Client: The target is a GIY-YIG domain-containing protein from Scleractinia.

Target sequence: MVSNICTRLLKKEWRLYELDRVPHLEGIYIIGITGRDKSDSYEETNVLYVGRTNDVHRRLGEHTRQNLKIDEFVKNQFEKNKGRDLRVKWIEEKNDDHTEKEYIDCIAKKLGYSPEYNIRR

Starting nanobody, numbered sequentially along the chain: QVQLVETGGGLVQPGGSLRLSCTASGFSNGFRHFTWYRQAPGKQRELVAVIGPFGNQANYTDSVRGRFTISRDNTKNMVYLQMNSLKPEDTAVYYCNVRGSDSWGQGTQVTVSS

The two are predicted to dock like this:
């Protein structure tokens, strides 16, 4: 059985990338992008990036203005369509036994693909 | 809604090559995983290859790894399957699809025979 450390995070509902609704907490977050049918009858949200931080609110804000590959993608989505296809979710976690890499590996194993922007930093 | 059209199949000798194409439409954007499947007579449809939304992550079933290459061109809404070193057991109707869709195209026949 693959590790289940990321299960709680993966089961969280996706939320719009809206900074004013993101709490200041220490934890693990993921950024996703939703692919949609033209009729909006089906959506698929693909995980793009996994991060660990002492402040999820601050870090998600930094992704809108800094220069990592994920940041360039996030900025482009805000410029193009006000970020309507971006998604985020997170869990609070302090004093953890697990690193960011362990979360990335857990998520990649469960999804069958690696988050694109953890490969292309 | 989602529409998929496969082309590029044909008859080839063992060791030959074919390049399959899939035209995909019906999406607001192309952030979707695309797949190639194949179905031989009397068998269940089986996964052949998967490609992620950005075209640089791909996975393959073991029997084709190293011989087949999936790729995509998001500017043309095209997905491809390059098939090299073809074997008689690759004979099947090949279908492309998109994760989560229950819509299927007609497929394209690949026959590998002397």
């Amino acid at each position: 059985m693959v590790s289940n450390i990321c299960t709680r995070l993966l089961k969280k509902e996706w939320r719009l990338y809206e900074l004013d609704r993101v709490p200041h907490l220490e934890g693990i977050y993921i950024i996703g992008i939703t692919g949609r049918d033209k009729s909006d009858s089906y959506e698929e949200t693909n995980v793009l990036y996994v991060g660990r931080t002492n402040d999820v609110h601050r870090r998600l804000g930094e992704h809108t203005r800094q220069n990592l590959k994920i940041d360039e993608f996030v900025k482009n989505q805000f410029e193009k369509n006000k970020g309507r296809d971006l998604r985020v979710k997170w869990i609070e976690e302090k004093n953890d036994d697990h690193t960011e890499k362990e979360y990335i590996d857990c998520i990649a194993k469960k999804l069958g693909y690696s988050p694109e922007y953890n490969i292309r930093r | 809604q989602v529409q998929l059209v496969e082309t590029g199949g044909g008859l080839v000798q063992p060791g030959g090559s074919l390049r399959l194409s899939c035209t995909a439409s019906g999406f607001s954007n192309g952030f979707r995983h695309f797949t190639w499947y194949r179905q031989a007579p009397g068998k269940q449809r089986e996964l052949v290859a998967v490609i992620g939304p950005f075209g640089n992550q791909a996975n393959y079933t073991d029997s084709v790894r190293g011989r087949f290459t999936i790729s995509r061109d998001n500017t043309k809404n095209m997905v491809y399957l390059q098939m090299n070193s073809l074997k008689p057991e690759d004979t099947a109707v090949y279908y492309c699809n998109v994760r989560g869709s229950d819509s299927w195209g007609q497929g394209t026949q690949v026959t590998v025979s002397s």

Consultant: Every structure and binding outcome we discuss is computed, not measured.

Client: What does N59R+G100E do to the nanobody?

Consultant: Predicted binding is weaker. In the starting binder, Asn59 in CDR2 hydrogen-bonds to the backbone of target Gly112, while Gly100 in CDR3 only grazes target Tyr42. Long, charged side chains may fit poorly there, but the mutant cannot be placed reliably on the target, so its contacts are unknown. The start remains the running best.

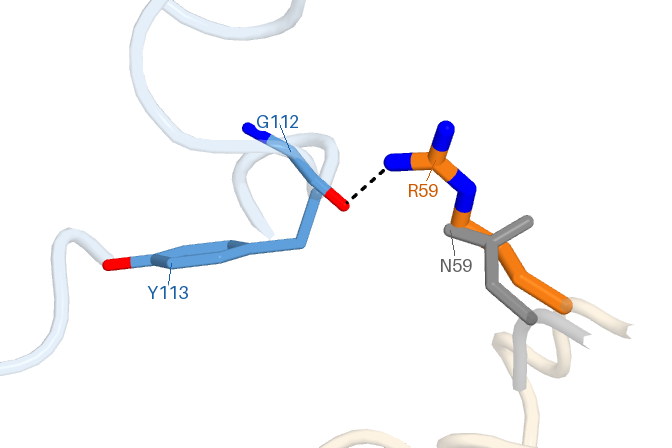
N59R beside target Gly112 and Tyr113, with the old side chain gray, the new one orange and target residues blue. Dashes in these pictures mark polar contacts in a single prediction; the description keeps to bonds found in a majority of the models.

Client: How about S28L+F54Y?

Consultant: Predicted affinity decreases sharply. Binder Ser28 in CDR1 lies against target Arg36, pairs backbones with it and hydrogen-bonds to the Asp37 backbone. Binder Phe54 in CDR2 rests on target Leu48, Phe73 and Glu116. Leucine removes a hydroxyl beside a polar loop, and tyrosine adds one near a largely nonpolar patch. Either could hurt, though no dependable complex emerges to show how.

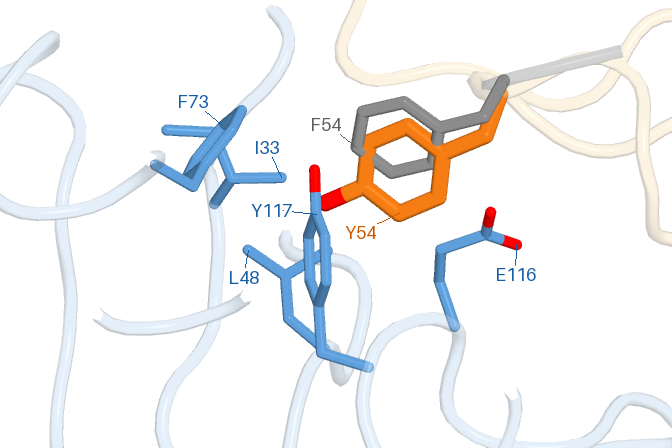
F54Y, overlaid on the earlier pose, near target Leu48, Phe73 and Glu116.

Client: And F31D+N56F?

Consultant: Predicted binding is much weaker. Binder Phe31 in CDR1 covers target Ile33 and Phe73, and binder Asn56 in CDR2 hydrogen-bonds to target Glu116. The mutant's placement is uncertain, but aspartate would bring a charge to a hydrophobic surface, and phenylalanine cannot make a side-chain hydrogen bond.

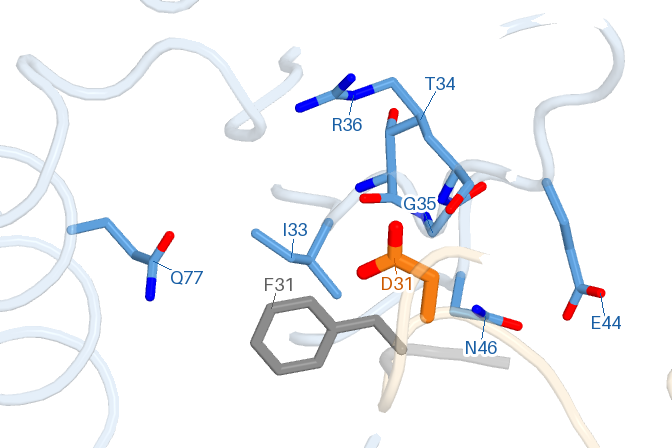
F31D, overlaid on the earlier pose, near target Ile33, Thr34 and Asn46.

Client: What happens with F27N+S28A?

Consultant: Predicted affinity is far lower. Binder Phe27 in CDR1 only brushes the target loop from Arg36 to Lys38, whereas binder Ser28 bonds to it. Alanine could keep the backbone pairing but lacks serine's hydroxyl, and the lost ring may help shape CDR1. Without a trustworthy pose, both ideas are inferences.

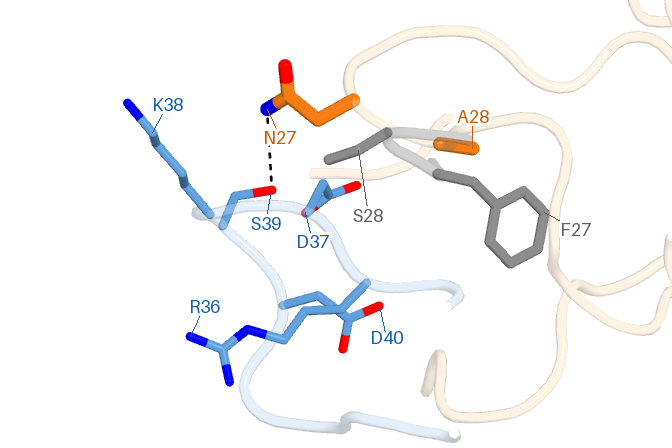
F27N+S28A beside target Arg36, Asp37 and Lys38.

Client: What about G26R+S28Y+F54Y+Q57H?

Consultant: This mutant's predicted binding is far weaker. Binder Gly26 and Ser28 pair with the backbones of target Lys38 and Arg36. In CDR2, Phe54 meets the target's nonpolar patch and Gln57 hydrogen-bonds to the backbone of target Ser114. The edits may disturb both loops at once, but no reliable arrangement shows which matters.

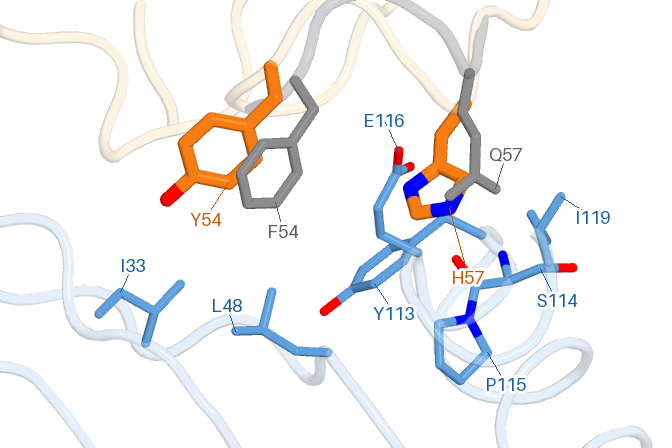
F54Y+Q57H, overlaid on the earlier pose, near target Leu48, Ser114 and Glu116.

Client: How does F54N+N59Y fare?

Consultant: Predicted affinity decreases. A small, polar asparagine probably covers target Leu48 and Phe73 less well than binder Phe54, and tyrosine may not preserve the bond from binder Asn59 to target Gly112. The new contacts are unresolved, and the start is still the running best.

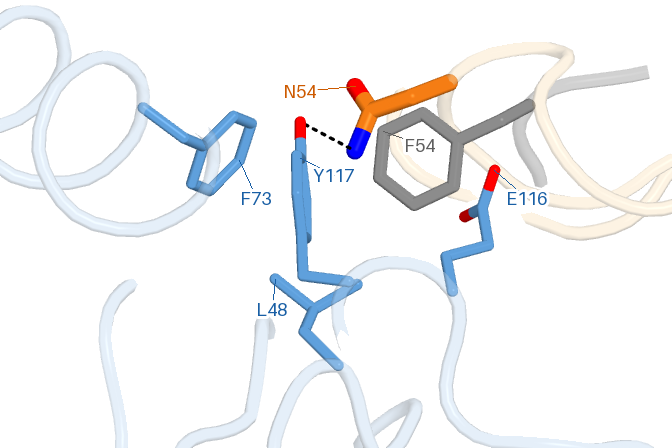
F54N near target Leu48, Phe73, Glu116 and Tyr117.

Client: What comes of R32F+P53F?

Consultant: Predicted binding is stronger, and both edits carry forward into the running best. Binder Arg32 in CDR1 forms salt bridges with target Asp37 and Glu44. Phe32 gives those up, keeps contact with target Gly35, Tyr42 and Glu44, and adds Arg36. In CDR2, Pro53 touches target Asn46, whereas Phe53 reaches the hydrophobic Ile33 and Leu48.

Elsewhere, binder Phe31, Phe54 and Val98 gain contacts with target Thr34, Tyr117 and Tyr42, respectively, while binder His33 loses its hydrogen bond to target Glu44. Burying more nonpolar surface plausibly outweighs the lost polar bonds, though neither edit can be credited alone.

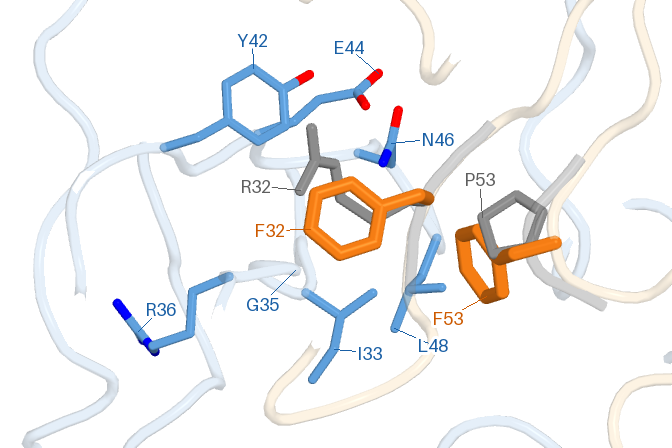
R32F+P53F among target Ile33, Gly35, Tyr42, Glu44 and Leu48.

Client: From there, what does N29G+N59Y do?

Consultant: Predicted affinity decreases greatly. Binder Asn29 in CDR1 hydrogen-bonds to target Asp85 and the Thr34 backbone, while binder Asn59 bonds to target Gly112. Glycine has no side chain for such bonds and may loosen the loop, and tyrosine has a different reach from asparagine. The mutant's pose is too uncertain to confirm either explanation.

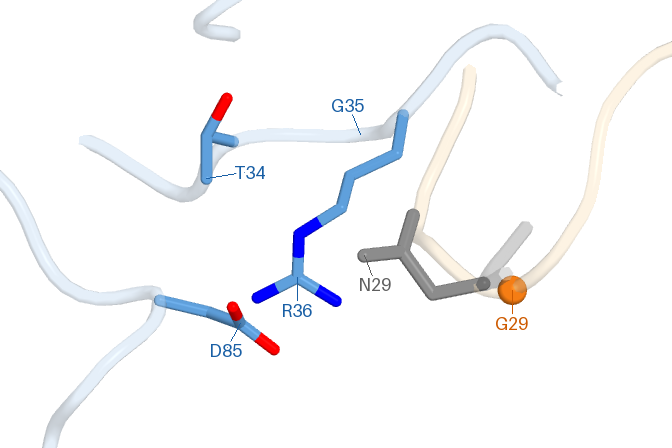
N29G near target Thr34 and Asp85.

Client: And F27K+G100S?

Consultant: Predicted binding is much weaker. Binder Phe27 and Gly100 make only glancing contact, with the target's Arg36 to Lys38 loop and Tyr42 respectively, and the mutant has no dependable placement. The contacts do not explain a loss this large.

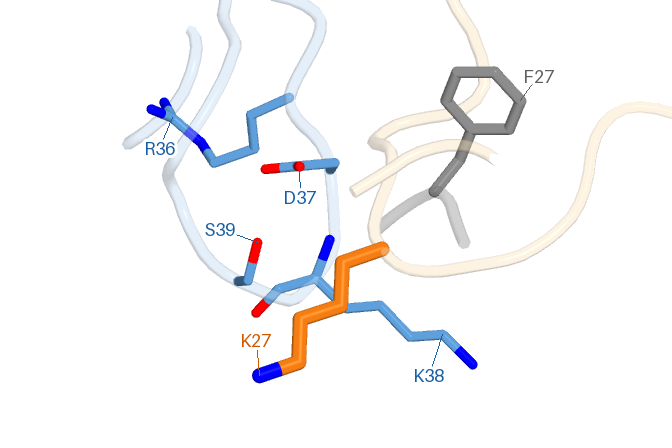
F27K, overlaid on the earlier pose, beside target Arg36, Asp37 and Lys38.

Client: What is the result of N29L+F31V+F54S+G100R?

Consultant: Predicted affinity is much lower. The binder loses the Asn29 amide that bonds to target Thr34 and Asp85, the Phe31 ring on target Ile33 and Phe73, and the Phe54 ring on target Leu48 and Tyr117. It also gains a bulky arginine where Gly100 skims target Tyr42. Reduced hydrophobic coverage may contribute, but the new interface cannot be modelled with confidence.

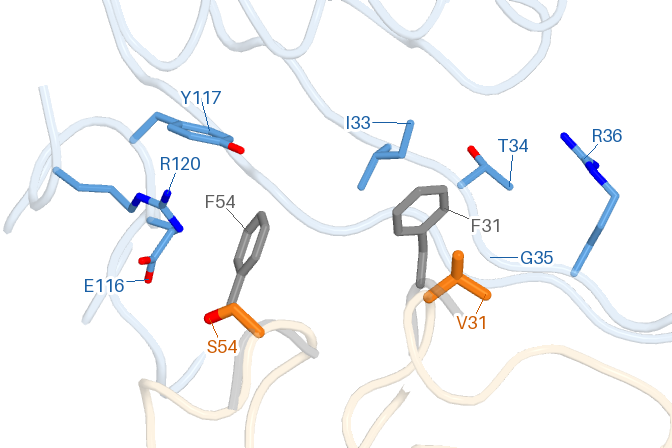
F31V+F54S, overlaid on the earlier pose, near target Ile33, Glu116 and Tyr117.

Client: How about H33P+F54L+N56L+Q57Y?

Consultant: Predicted affinity increases greatly, so all four edits join the running best. In CDR1, Pro33 stays against target Asn46 and Tyr113 without histidine's hydrogen bond to Asn46. Binder Leu54 gives up phenylalanine's contact with target Leu48 but keeps Glu116 and Tyr117. Binder Leu56 trades asparagine's side-chain bond for packing against target Glu116, Ile119 and Arg120. Binder Tyr57 lies along target Tyr113, Ser114 and Glu116, replacing glutamine's bonds to the latter two.

The binder backbone at 53, 54, 56 and 57 now hydrogen-bonds to target Glu116, suggesting that CDR2 cradles the carboxylate while its side chains cover the surroundings. Binder Phe27 also gains target Tyr42, and binder Phe53 gains target Phe73, although losses include the bond from binder Asn29 to target Asp85. The gain belongs to the edits as a set.

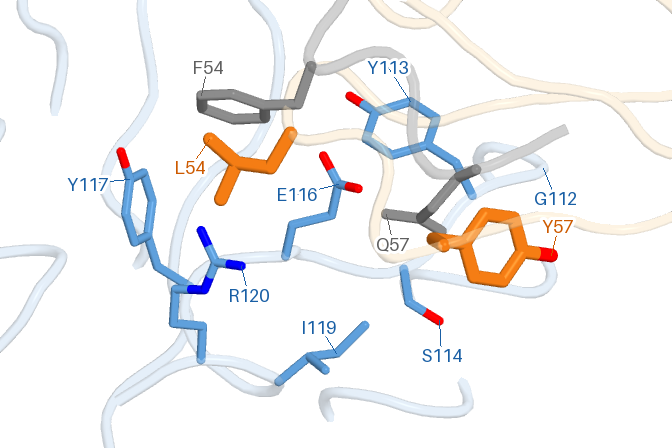
F54L+Q57Y near target Tyr113, Ser114, Glu116 and Tyr117.

Client: What does G26R+N29H do to that design?

Consultant: Predicted binding is weaker. Binder Arg26 keeps glycine's backbone bond to target Lys38. Binder His29 keeps the bond to target Thr34 and adds packing from Ile33 to Gly35. Neighboring contacts shift both ways: binder Phe32 gains target Thr34 and Glu44 but loses Tyr42, and binder Ser28 no longer rests against target Arg36. The larger residues may seat CDR1 less well.

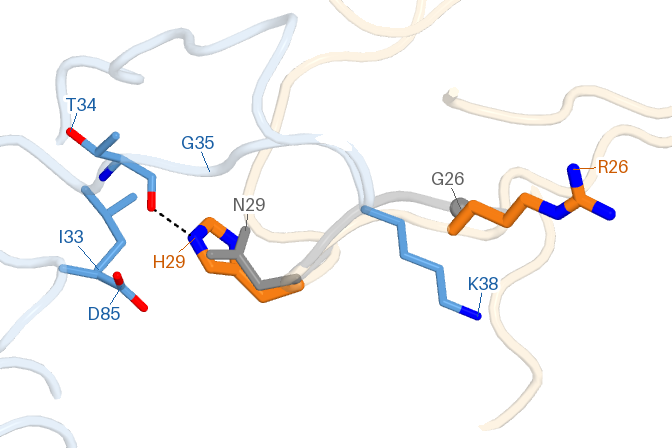
G26R+N29H near target Ile33, Thr34, Gly35 and Lys38.

Client: And F31Y+F32V+G52D+G55P?

Consultant: Predicted affinity is far lower. Binder Phe31 sits on target Ile33 and Phe73, and binder Phe32 on target Gly35 and Tyr42. The edits make the first more polar and the second smaller. In CDR2, Gly52 lies near target Glu116 and Gly55 bonds to it through the backbone. Aspartate could repel that carboxylate, and proline has no backbone NH to donate. These remain inferences, as no credible pose emerges.

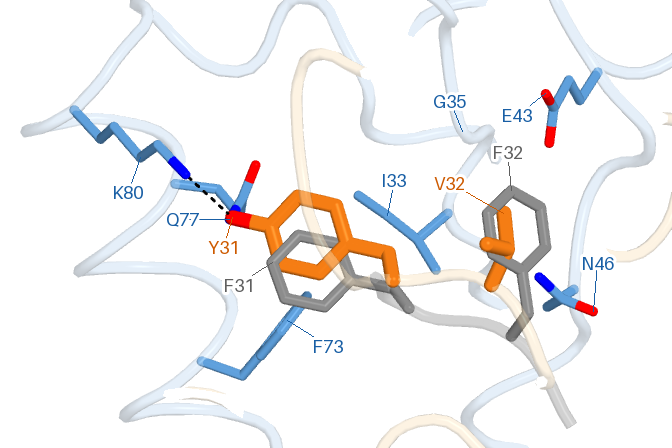
F31Y+F32V near target Ile33, Gly35, Asn46 and Phe73.

Client: What happens with F53Y+L54V?

Consultant: Predicted binding is far weaker. Binder Tyr53 leaves phenylalanine's partner, target Phe73, for Ile33, Asn46 and Leu48. Binder Val54 retains leucine's partners and adds target Leu48 and Phe73. Both keep their backbone bonds to target Glu116. Binder Asn29 regains target Asp85, but binder Phe27 and Pro33 lose target Tyr42 and Tyr113, and binder Ser28 loses a bond to target Arg36. The fit may shift unfavorably, though these mixed changes do not clearly explain the size of the loss.

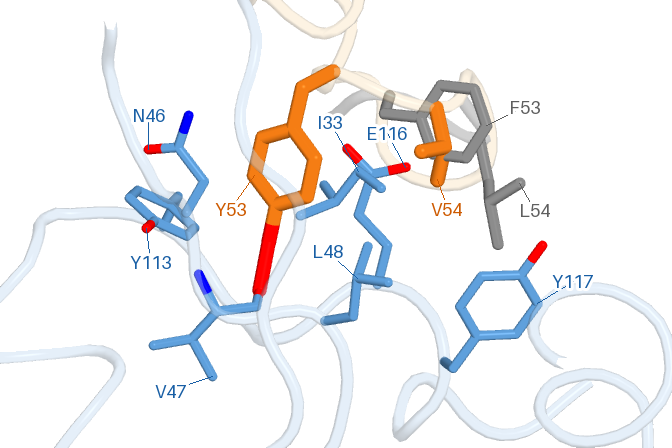
F53Y+L54V near target Ile33, Asn46, Leu48 and Glu116.

Client: How does G26S+F27Y+S28P+R99K fare?

Consultant: Predicted affinity decreases steeply. Binder Ser26 and Tyr27 preserve the contacts with target Lys38 and Tyr42. In CDR3, Lys99 keeps arginine's salt bridge to target Glu44 and touches Tyr113, but lacks the backbone bond to Tyr42. Binder Pro28 contacts target Arg36 and Asp37 without serine's hydrogen bonds to Arg36. Proline has neither a hydroxyl nor a backbone NH, making it a plausible cause, though it is not isolated.

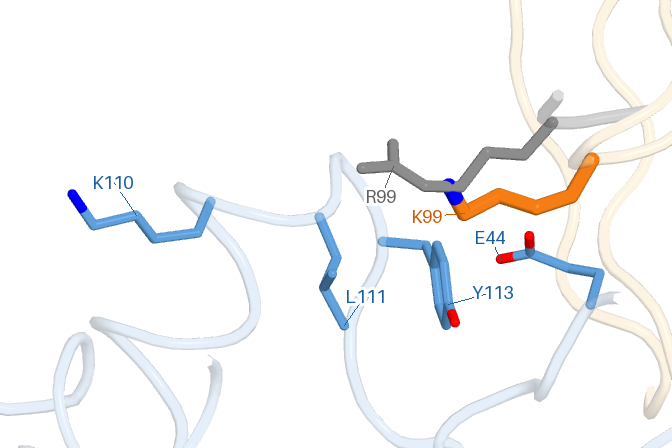
R99K near target Glu44 and Tyr113.

Client: What about S28N+L54E?

Consultant: Predicted binding is much weaker. Binder Asn28 keeps the backbone pairing with target Arg36 and touches Lys38, but loses serine's additional bond to Arg36. Binder Glu54 keeps its backbone bond to target Glu116 and gains a hydrogen bond to Tyr117, yet no longer lies against Glu116 as leucine does. Repulsion between the two glutamates may add to the cost of losing serine.

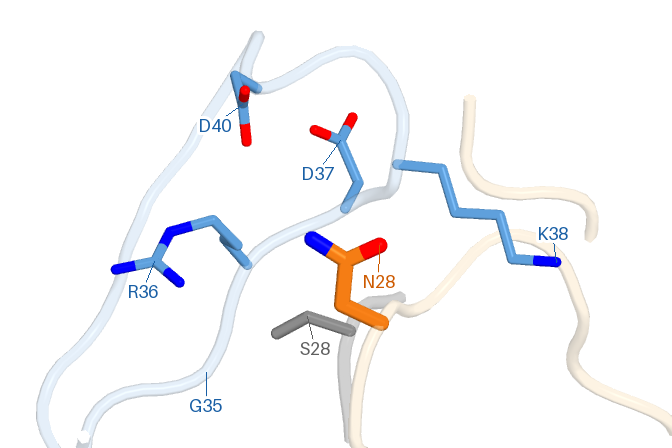
S28N beside target Arg36, Asp37 and Lys38.

Client: Which design comes out best overall?

Consultant: The one carrying R32F+H33P+P53F+F54L+N56L+Q57Y, whose predicted affinity is far higher than the start's and whose interface is modelled with confidence.

Its sequence: QVQLVETGGGLVQPGGSLRLSCTASGFSNGFFPFTWYRQAPGKQRELVAVIGFLGLYANYTDSVRGRFTISRDNTKNMVYLQMNSLKPEDTAVYYCNVRGSDSWGQGTQVTVSS

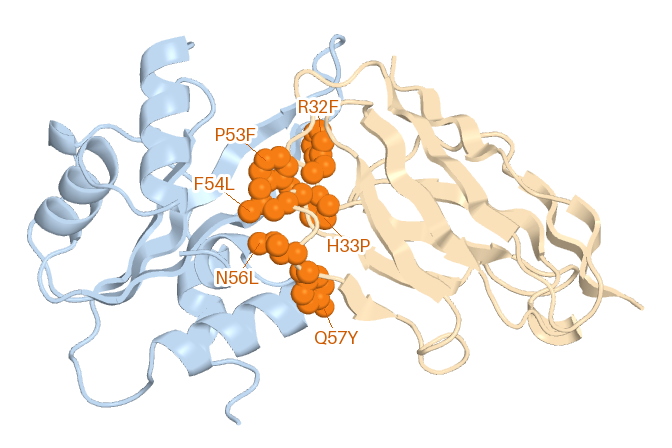
The whole final complex, with the target pale blue, the binder pale orange and side chains that differ from the start as orange spheres.

Client: What does this target want from a binder?

Consultant: The predictions favor hydrophobic side chains surrounding backbone hydrogen bonds, although every mutant combines edits, so individual preferences are inferred. In CDR1, they favor Gly26, Ser28 and Asn29 bonding along the target backbone from Thr34 to Lys38. Phenylalanines at binder 27, 31 and 32 cover target Tyr42, Ile33, Phe73 and Gly35, with binder Pro33 against target Asn46 and Tyr113.

In CDR2, they favor a backbone that bonds to target Glu116, with Phe53 on target Phe73, leucines at 54 and 56, glycine at 55 and Tyr57 along target Tyr113. In CDR3, Val98 meets target Tyr42 and Arg99 pairs with target Glu44.

They disfavor combinations that replace binder Ser28, Asn29 or Phe31, put a polar residue at binder 54, or bring acidic side chains near target Glu116. Even conservative swaps in these loops can accompany much lower predicted affinity, while giving up salt bridges for aromatic packing can accompany a gain.